# Side-chain requirements of a minibinder against a fungal membrane protein

The target was an integral membrane protein from the Aspergillaceae, and the sequence used may represent only one of its domains. The binding site was an extended, mostly helical surface, largely hydrophobic but interrupted by a polar patch near its middle.

Target sequence: MTIEPHNLGLNLLRLAPLVLSTASLMCGVDQANALRPFSKSPLAKTGGSVLPHWFSGFFDTTIYAVGLSYPLAFATALLNVGKYVGDLDDTTRYLYWAGAAFSAGHFLYGPVAMKIIARMCDKENPGVQNTQTTHEWLDMNFTRIITVDGPAWIMYFAAVLSAASFP

Starting minibinder, 78 residues: NRKVLKIIKLIILVYILIFRKHQLKHAKNLLKLVKKYHKDHDDDDDDDEEVKELKKKIKKIKIIIFQEKIDVIIVAIS

The two are predicted to dock like this:
């Protein structure tokens, strides 16, 4: 990112998709690290039994990070290839566009994610079923990170580097 | 590009710290729920290993947060 005082707003816009997608990617990693113990013995039965209460609290705080950071990363990426594209070269424009496409792909996992979350939050499910549901979430989350969240971050990282001038 | 890489490194470190603090909050909540579960269903000491392991994890996370705070400061002043 180039330091130009008269273009602070534009410099922040160039950086915004990366900053916002970093939050989203870290959220995915945080979920994997937090839920992995529930998928493994020896916390199996006790962990499964407390999972709905624990995850409901965890999800309530996490929804704001995911619910805001990913739409804003997508929107700011589109601004970088649209209204505020300015003099960005073709490579940088391609990278922001690719990142926006991957960010849009994140929303395709929304319906599946919400179904799994509803099952994890159901306090009437037996602990063994909650262990299985945890495996489903971890698999979906890993697939989502590999196919969309990670690639989006990489594209935005490369876009910022490509847009930066080297004095 | 070194200046840009330092800025990106700082951003990543700050987010790691924020999410580590989030991890600590929810590990403490998990410990609270596991303790309540054992009290409600069984007063035996056979479940002390689960509580001990969670307490160990919480202590480990606190140490990591301290180290990450130092890392943020070092990068910020470099």
């Amino acid at each position: 990112m180039t330091i130009e005082p008269h273009n602070l707003g534009l410099n922040l816009l160039r950086l915004a998709p990366l900053v916002l997608s970093t939050a989203s990617l870290m959220c995915g990693v945080d979920q994997a690290n937090a839920l992995r113990p529930f998928s493994k013995s020896p916390l199996a039965k006790t962990g499964g039994s407390v999972l709905p209460h624990w995850f409901s609290g965890f999800f309530d705080t996490t929804i704001y990070a995911v619910g805001l950071s990913y739409p804003l990363a997508f929107a700011t990426a589109l601004l970088n290839v649209g209204k505020y594209v300015g003099d960005l070269d073709d490579t940088t424009r391609y990278l922001y566009w690719a990142g926006a496409a991957f960010s849009a792909g994140h929303f395709l996992y929304g319906p599946v994610a919400m179904k799994i979350i509803a099952r994890m939050c159901d306090k009437e499910n037996p602990g063994v079923q909650n262990t299985q549901t945890t495996h489903e979430w971890l698999d979906m989350n890993f697939t989502r990170i590999i196919t969309v969240d990670g690639p989006a971050w990489i594209m935005y990282f490369a876009a910022v580097l490509s847009a930066a001038s080297f004095p | 590009n070194r200046k840009v890489l330092k800025i990106i490194k700082l951003i990543i470190l700050v987010y790691i710290l924020i999410f580590r603090k989030h991890q600590l909050k929810h590990a403490k909540n998990l410990l609270k729920l596991v303790k309540k579960y054992h009290k409600d269903h069984d007063d035996d000491d056979d479940d002390d290993e689960e509580v001990k392991e969670l307490k160990k994890k919480i202590k480990k996370i606190k140490i990591i947060i301290f180290q990450e705070k130092i890392d943020v400061i070092i990068v910020a002043i470099s």

All structures and effects described here were predicted by computation, and no binding measurements were involved.

The binder initially laid its first helix along the site, running from target F157 and A164, past target M26 and D30, to target W54 and T46. Its second helix met target L43 and T46. At each step, a script made one or more changes to the parent sequence, meaning the best design up to that point, and the variant was compared with it. Residues belong to the binder unless assigned to the target.

## The middle of the first helix and its flanks

Step 1 made the change Y15I in the first helix, where the tyrosine had rested against target V19, T22 and A23. Predicted binding was greatly improved, and the variant became the parent sequence. Isoleucine met the same residues, but contacts shifted elsewhere: I12 moved from target W153 to target T22, K57 reached target P37, and L5 and L33 lost target L161 and V50, respectively. A compact aliphatic side chain probably suited this patch of small residues better than a bulky phenol, allowing the helix to settle differently.

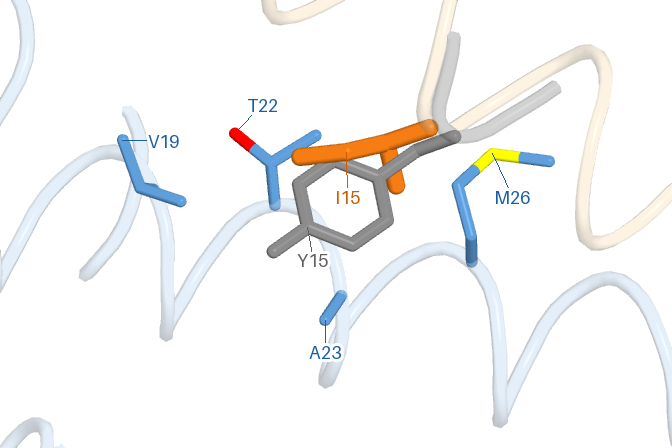
Y15I beside target V19, T22, A23 and M26, with the old side chain in gray, the new one in orange and target residues in blue. These views use one predicted model apiece and draw its polar contacts as dashes; the text goes by what most predictions agree on, which may be fewer bonds.

Step 2 introduced F19I one turn further along, replacing a ring that had covered target A23, M26, C27 and D30. The change reduced predicted binding and was discarded. Isoleucine retained only target M26 and D30, and H26 no longer lay against target T61. The shorter side chain apparently could not span the surface that phenylalanine had occupied.

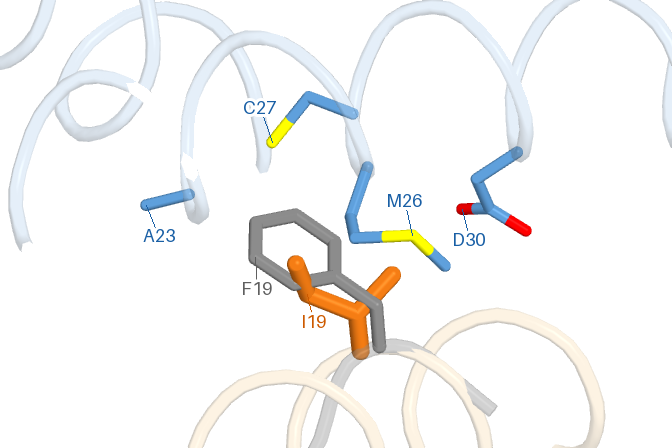
F19I with target A23, M26, C27 and D30.

Step 3 combined R20F in the first helix with E49L and E53R in the second. R20 had only grazed target N33, while both glutamates had leaned on P42 in a target loop. Predicted binding was greatly reduced, so the parent sequence stood. F20 brushed target M26, and L49 and R53 stayed on target P42; elsewhere, L33 regained target V50 and I15 lost target V19. These modest shifts did not explain so large a loss or single out any one change.

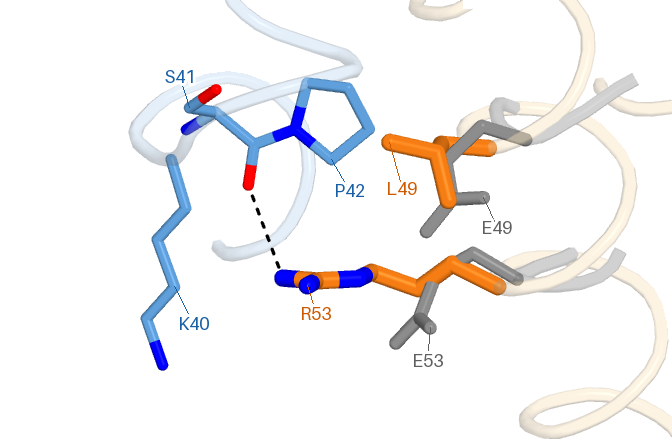
E53R and E49L near target K40, S41 and P42.

In step 4, F19H, L30M and E53R were made together. F19 had covered the patch around target M26 and C27, L30 had sat against target F38 and W54, and E53 had touched target P42. Predicted binding was greatly reduced, and the changes were dropped. The variant could not be placed reliably on the target, leaving its contacts unknown. A more polar ring at position 19 may have suited that mainly nonpolar patch poorly, but its effect could not be separated from the others.

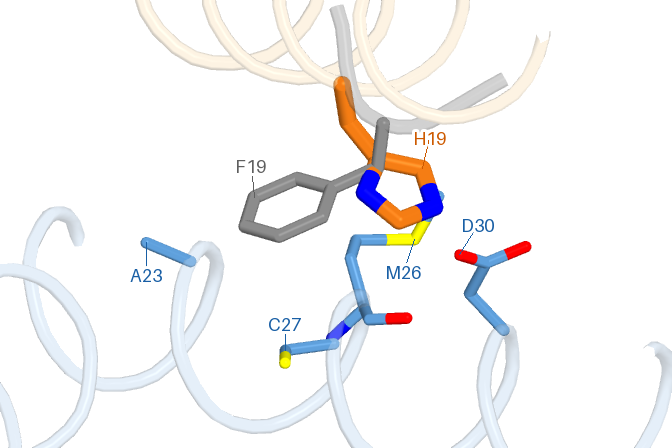
F19H with target A23, M26, C27 and D30.

## The surface around target W54 and the binder's amino terminus

Step 5 tested L33E, late in the first helix, where leucine had contacted target H53 and W54. Predicted binding was essentially unchanged, and the parent sequence was retained. Glutamate only skimmed target V50, H53 and W54, while I12 recovered its contact with target W153. Tolerance of a charge suggested that position 33 lay at a partly exposed edge.

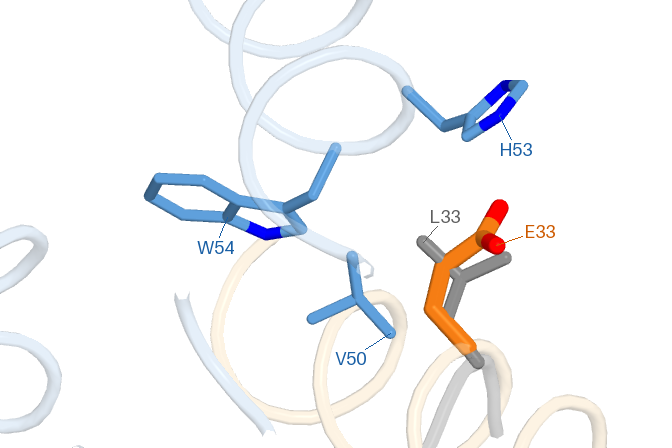
L33E beside target V50, H53 and W54.

Step 6 made N1Y at the amino terminus, where asparagine had formed no consistent contact with the target. With this change predicted binding was reduced, and it was not kept. Tyrosine made glancing contact with target L161 and S165, and L5 returned to target L161. The contacts offered no clear reason for the decline.

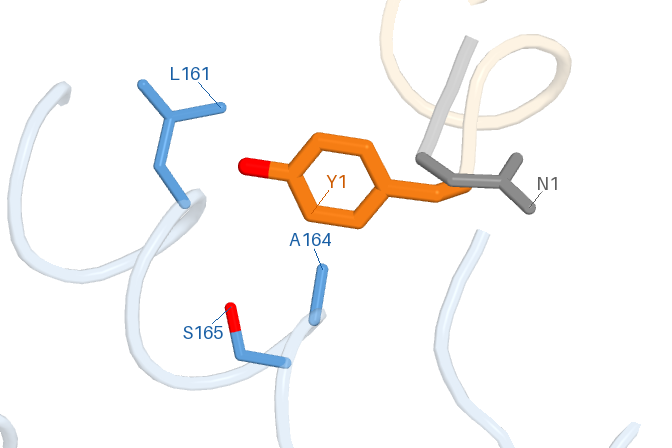
N1Y near target L161, A164 and S165.

Step 7 introduced N29R in the first helix, where asparagine had only just reached target W54. Predicted binding was improved, and R29 entered the parent sequence. Arginine lay along target W54 and G57 and formed hydrogen bonds to the backbone of target H53 and W54. Its length probably accounted for the gain, providing an aliphatic stem to cover the surface and carrying the guanidinium group within reach of backbone carbonyls.

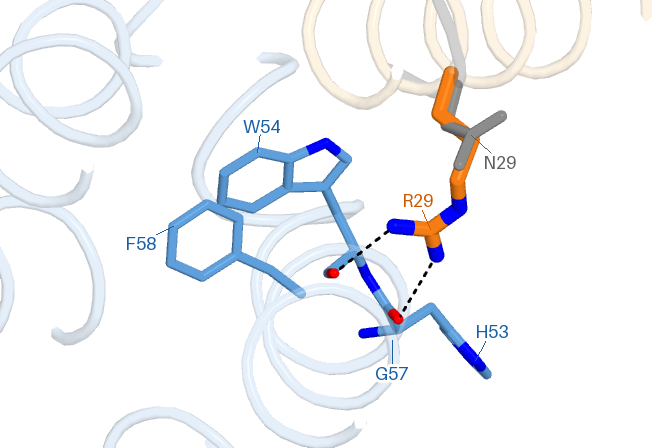
N29R with target H53, W54, G57 and F58.

## Contacts along the length of the first helix

Step 8 tested I16M at a position that had touched target M26. This left predicted binding about unchanged, and isoleucine stayed. Methionine met the same target residue and nothing further, so its extra reach and flexibility seemed to add little.

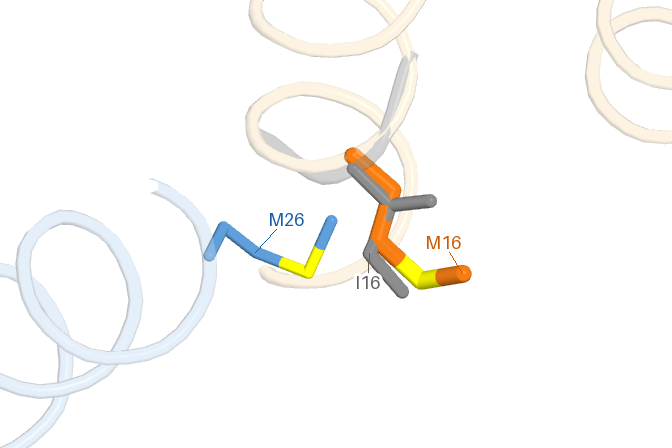
I16M beside target M26.

Step 9 brought together I12V, L30N and E50K. I12 had contacted target T22, and L30 had nestled against target F38, L43 and W54. In the second helix, E50 had touched target P42 and L43 while hydrogen bonding to target T46. Predicted binding was greatly reduced, and none of the changes was kept. No dependable model of the complex emerged. A polar amide in the hydrophobic cluster and the loss of a hydrogen-bond acceptor at position 50 were both plausible causes, although neither was tested alone.

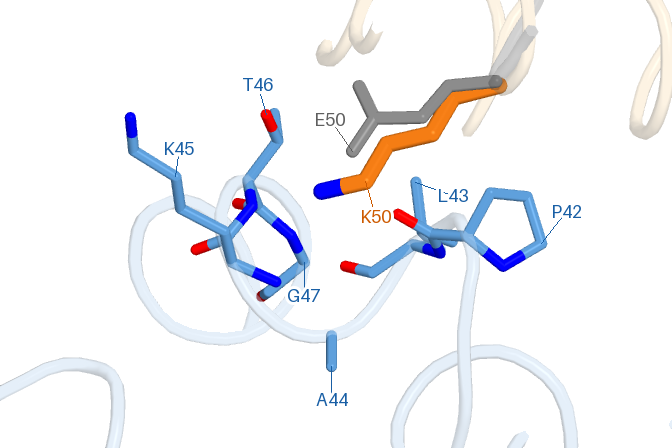
E50K, laid onto the pose of the parent sequence, with target P42, L43, K45 and T46.

Step 10 combined I16Q, Q23H and L33I, whose original side chains had met target M26, N33 and W54, respectively. Together they improved predicted binding, and all three were carried forward. Q16 remained on target M26, H23 covered target N33 and A34, and I33 spread over target V50, H53 and W54. Meanwhile, I12 switched from target T22 to target W153. Broader packing at positions 23 and 33 may have helped, but the gain could be assigned only to the combination.

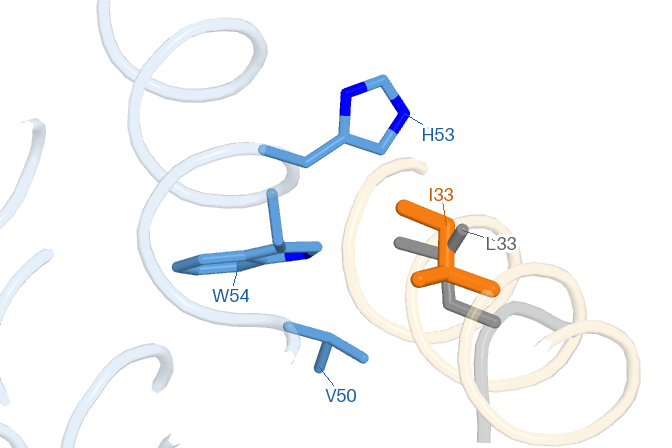
L33I with target V50, H53 and W54.

In step 11 the changes were I7Y, I12T and E53Y. I7 had lightly touched target M1 and L15, I12 had rested on target W153, and E53 on target P42. Predicted binding remained roughly unchanged, and the parent sequence stood. Y7 found no lasting partner, T12 contacted target T22 instead, and Y53 lay against target P37 and P42. Either these positions were permissive or their gains and losses cancelled.

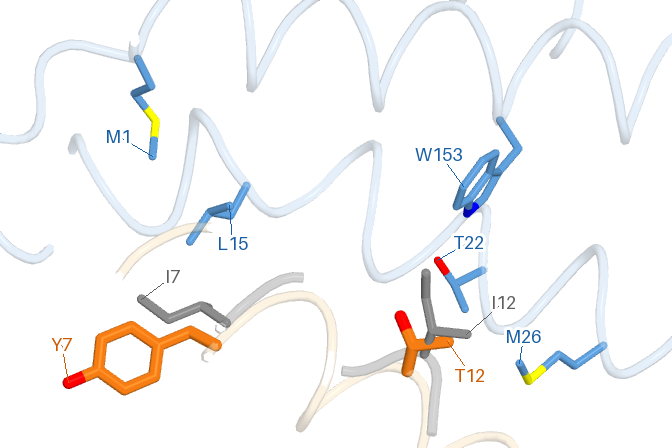
I12T and I7Y with target M1, L15, T22, M26 and W153.

Step 12 made N1A, I8P and F19W. N1 had by then been brushing target A164 and S165, I8 had sat against target L18 and F157, and F19 had occupied its patch around target M26. Predicted binding was reduced, and the set was discarded. A1 made no regular contact, and P8 scarcely reached the isoleucine's former partners. W19 hydrogen bonded to the backbone of target A23 and touched target M26, C27, D30 and A65. Proline, which lacks a backbone amide hydrogen, may have disturbed the helix as well as loosening the packing, so the value of tryptophan itself remained unresolved.

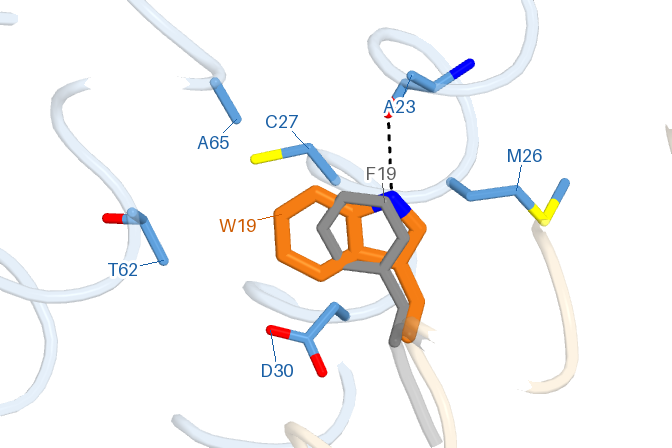
F19W among target A23, M26, C27, D30, T62 and A65.

Step 13 introduced Q16M, replacing the glutamine that lay against target M26. Predicted binding was effectively unchanged, and glutamine was retained. Methionine preserved the same contact. Taken with step 8, this suggested that position 16 distinguished little among isoleucine, methionine and glutamine.

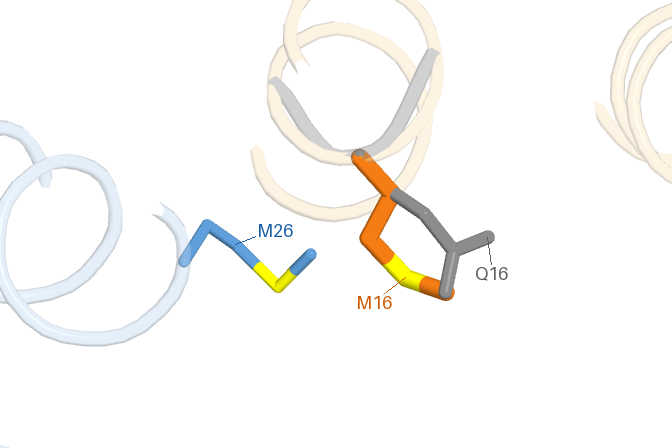
Q16M beside target M26.

Step 14 combined K25H, L30Q and E53P. K25 had made marginal contact with target T61, L30 had pressed against target F38 and W54, and E53 had met target P42. The combination greatly reduced predicted binding and was not adopted. Its bound arrangement was too uncertain to interpret. Glutamine may have been too polar for the aromatic cluster, and proline may have distorted the second helix. Steps 4, 9 and 14 had all replaced L30 and all lost a reliable pose, which implicated this leucine, although other changes accompanied each replacement.

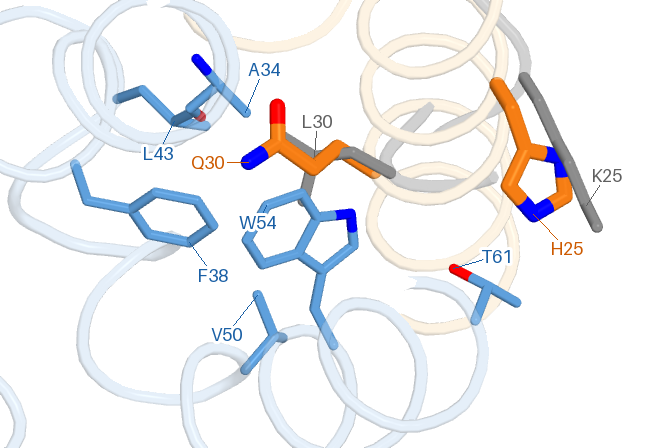
L30Q and K25H, laid onto the pose of the parent sequence, with target A34, F38, L43, V50, W54 and T61.

Step 15 tested I33M, where isoleucine had covered target V50, H53 and W54. Predicted binding was about unchanged, so I33 stayed. Methionine kept target H53 and W54 but gave up target V50. As with glutamate in step 5, the exact packing at this edge appeared to matter little.

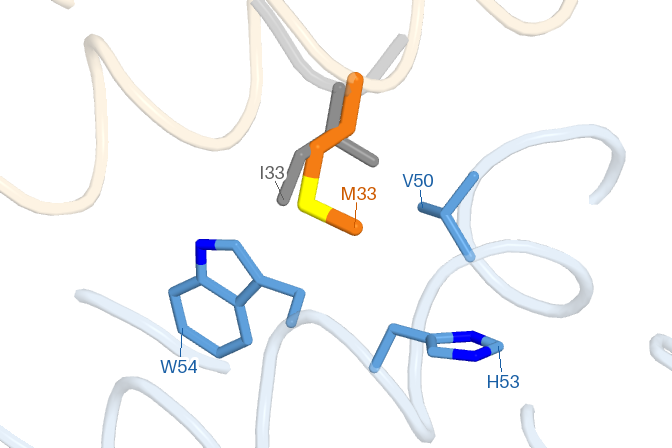
I33M with target V50, H53 and W54.

## The polar patch and the rim beside the second helix

Step 16 made H22D, H38S and E49L. H22 had hydrogen bonded to target D30 and T61 while resting on target F58; H38 had contacted target T46, and E49 target P42. Predicted binding was reduced, and the parent sequence was kept. D22 lost the histidine's interactions and placed a negative charge close to target D30. S38 had no stable contact, whereas L49 stayed on target P42. Target T46 gained a hydrogen bond from D47 and packing from E50 but lost its contact with binder V34, and R29 lost its bond to the backbone of target H53. Repulsion between the aspartates was a likely contributor, though it was not isolated.

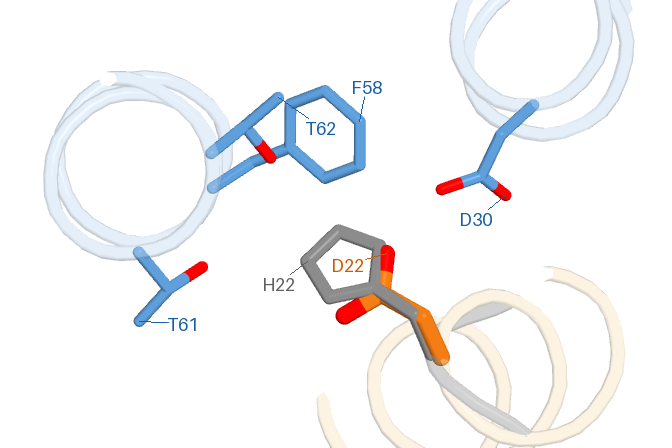
H22D with target D30, F58, T61 and T62.

Step 17 introduced K57Y in the second helix, where lysine had lain against target P37. The change left predicted binding essentially unchanged and was not carried forward. Tyrosine kept that contact and added a hydrogen bond to the backbone of target N33. L30 also reached target P37, Y37 bonded to target S49, and V34 moved from target T46 to target L43. However, E49 and E50 both left target P42, which may have offset the additions.

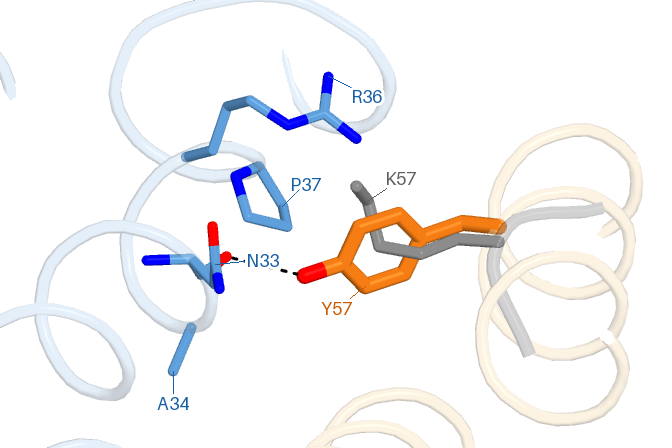
K57Y near target N33, A34, R36 and P37.

Step 18 tested D43E in the loop between the first and second helices, where aspartate had made slight contact with target K45. Predicted binding was practically unchanged, and aspartate was retained. Glutamate formed no persistent contact, consistent with a peripheral position at which a charge-preserving change had little influence.

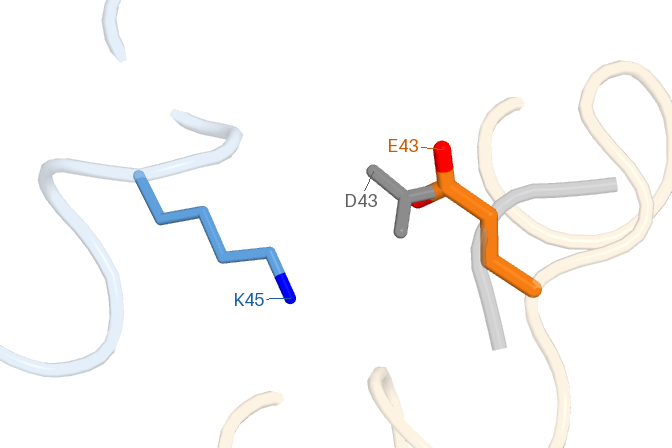
D43E near target K45.

## The interface as a whole

The best design was the parent sequence established in step 10, carrying Y15I, I16Q, Q23H, N29R and L33I. Its predicted binding was greatly improved over that of the starting design, and its interface was modelled with confidence.

Final sequence: NRKVLKIIKLIILVIQLIFRKHHLKHAKRLLKIVKKYHKDHDDDDDDDEEVKELKKKIKKIKIIIFQEKIDVIIVAIS

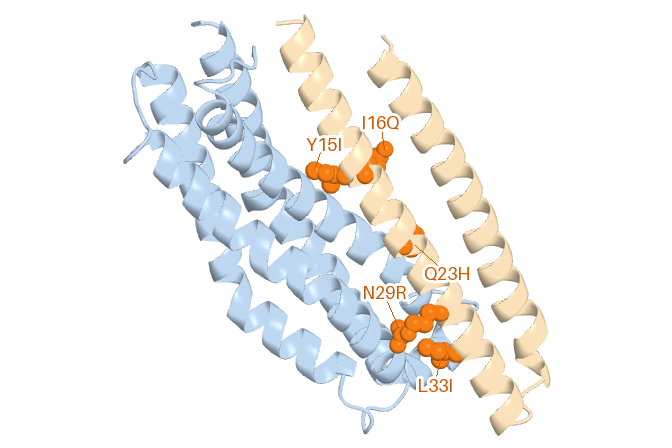
The whole final complex, with the target in pale blue, the binder in pale orange and the side chains that differ from the start as orange spheres.

The predictions favored a long helix whose hydrophobic side chains matched the local shape of the target. The clearest preferences were for compact isoleucine over tyrosine at position 15, facing target V19, T22 and A23, and for phenylalanine over isoleucine at position 19, across target A23, M26, C27 and D30. Leucine at position 30, against target F38 and W54, also appeared important, although that evidence came only from combined changes. V4, L5, I8, I11 and I12 extended the hydrophobic face toward the amino terminus.

Polar side chains were favored where they had specific partners. Arginine at position 29 reached the backbone of target H53 and W54 and improved predicted binding on its own. The modelled interface also included hydrogen bonds from H22 to target D30 and T61, from H26 to target W54 and T61, and from E50 to target T46, along with a salt bridge between D46 and target K45, none of them tested individually. H23 and I33 were favored as part of a set with Q16, while positions 16, 33, 43 and 57 tolerated the single changes tried.

The predictions argued against tyrosine at position 1 or 15 and against trading the ring at position 19 for isoleucine. Less directly, they disfavored replacing L30, placing an acid opposite target D30, introducing proline into either helix, and combining R20F with the changes E49L and E53R beside target P42.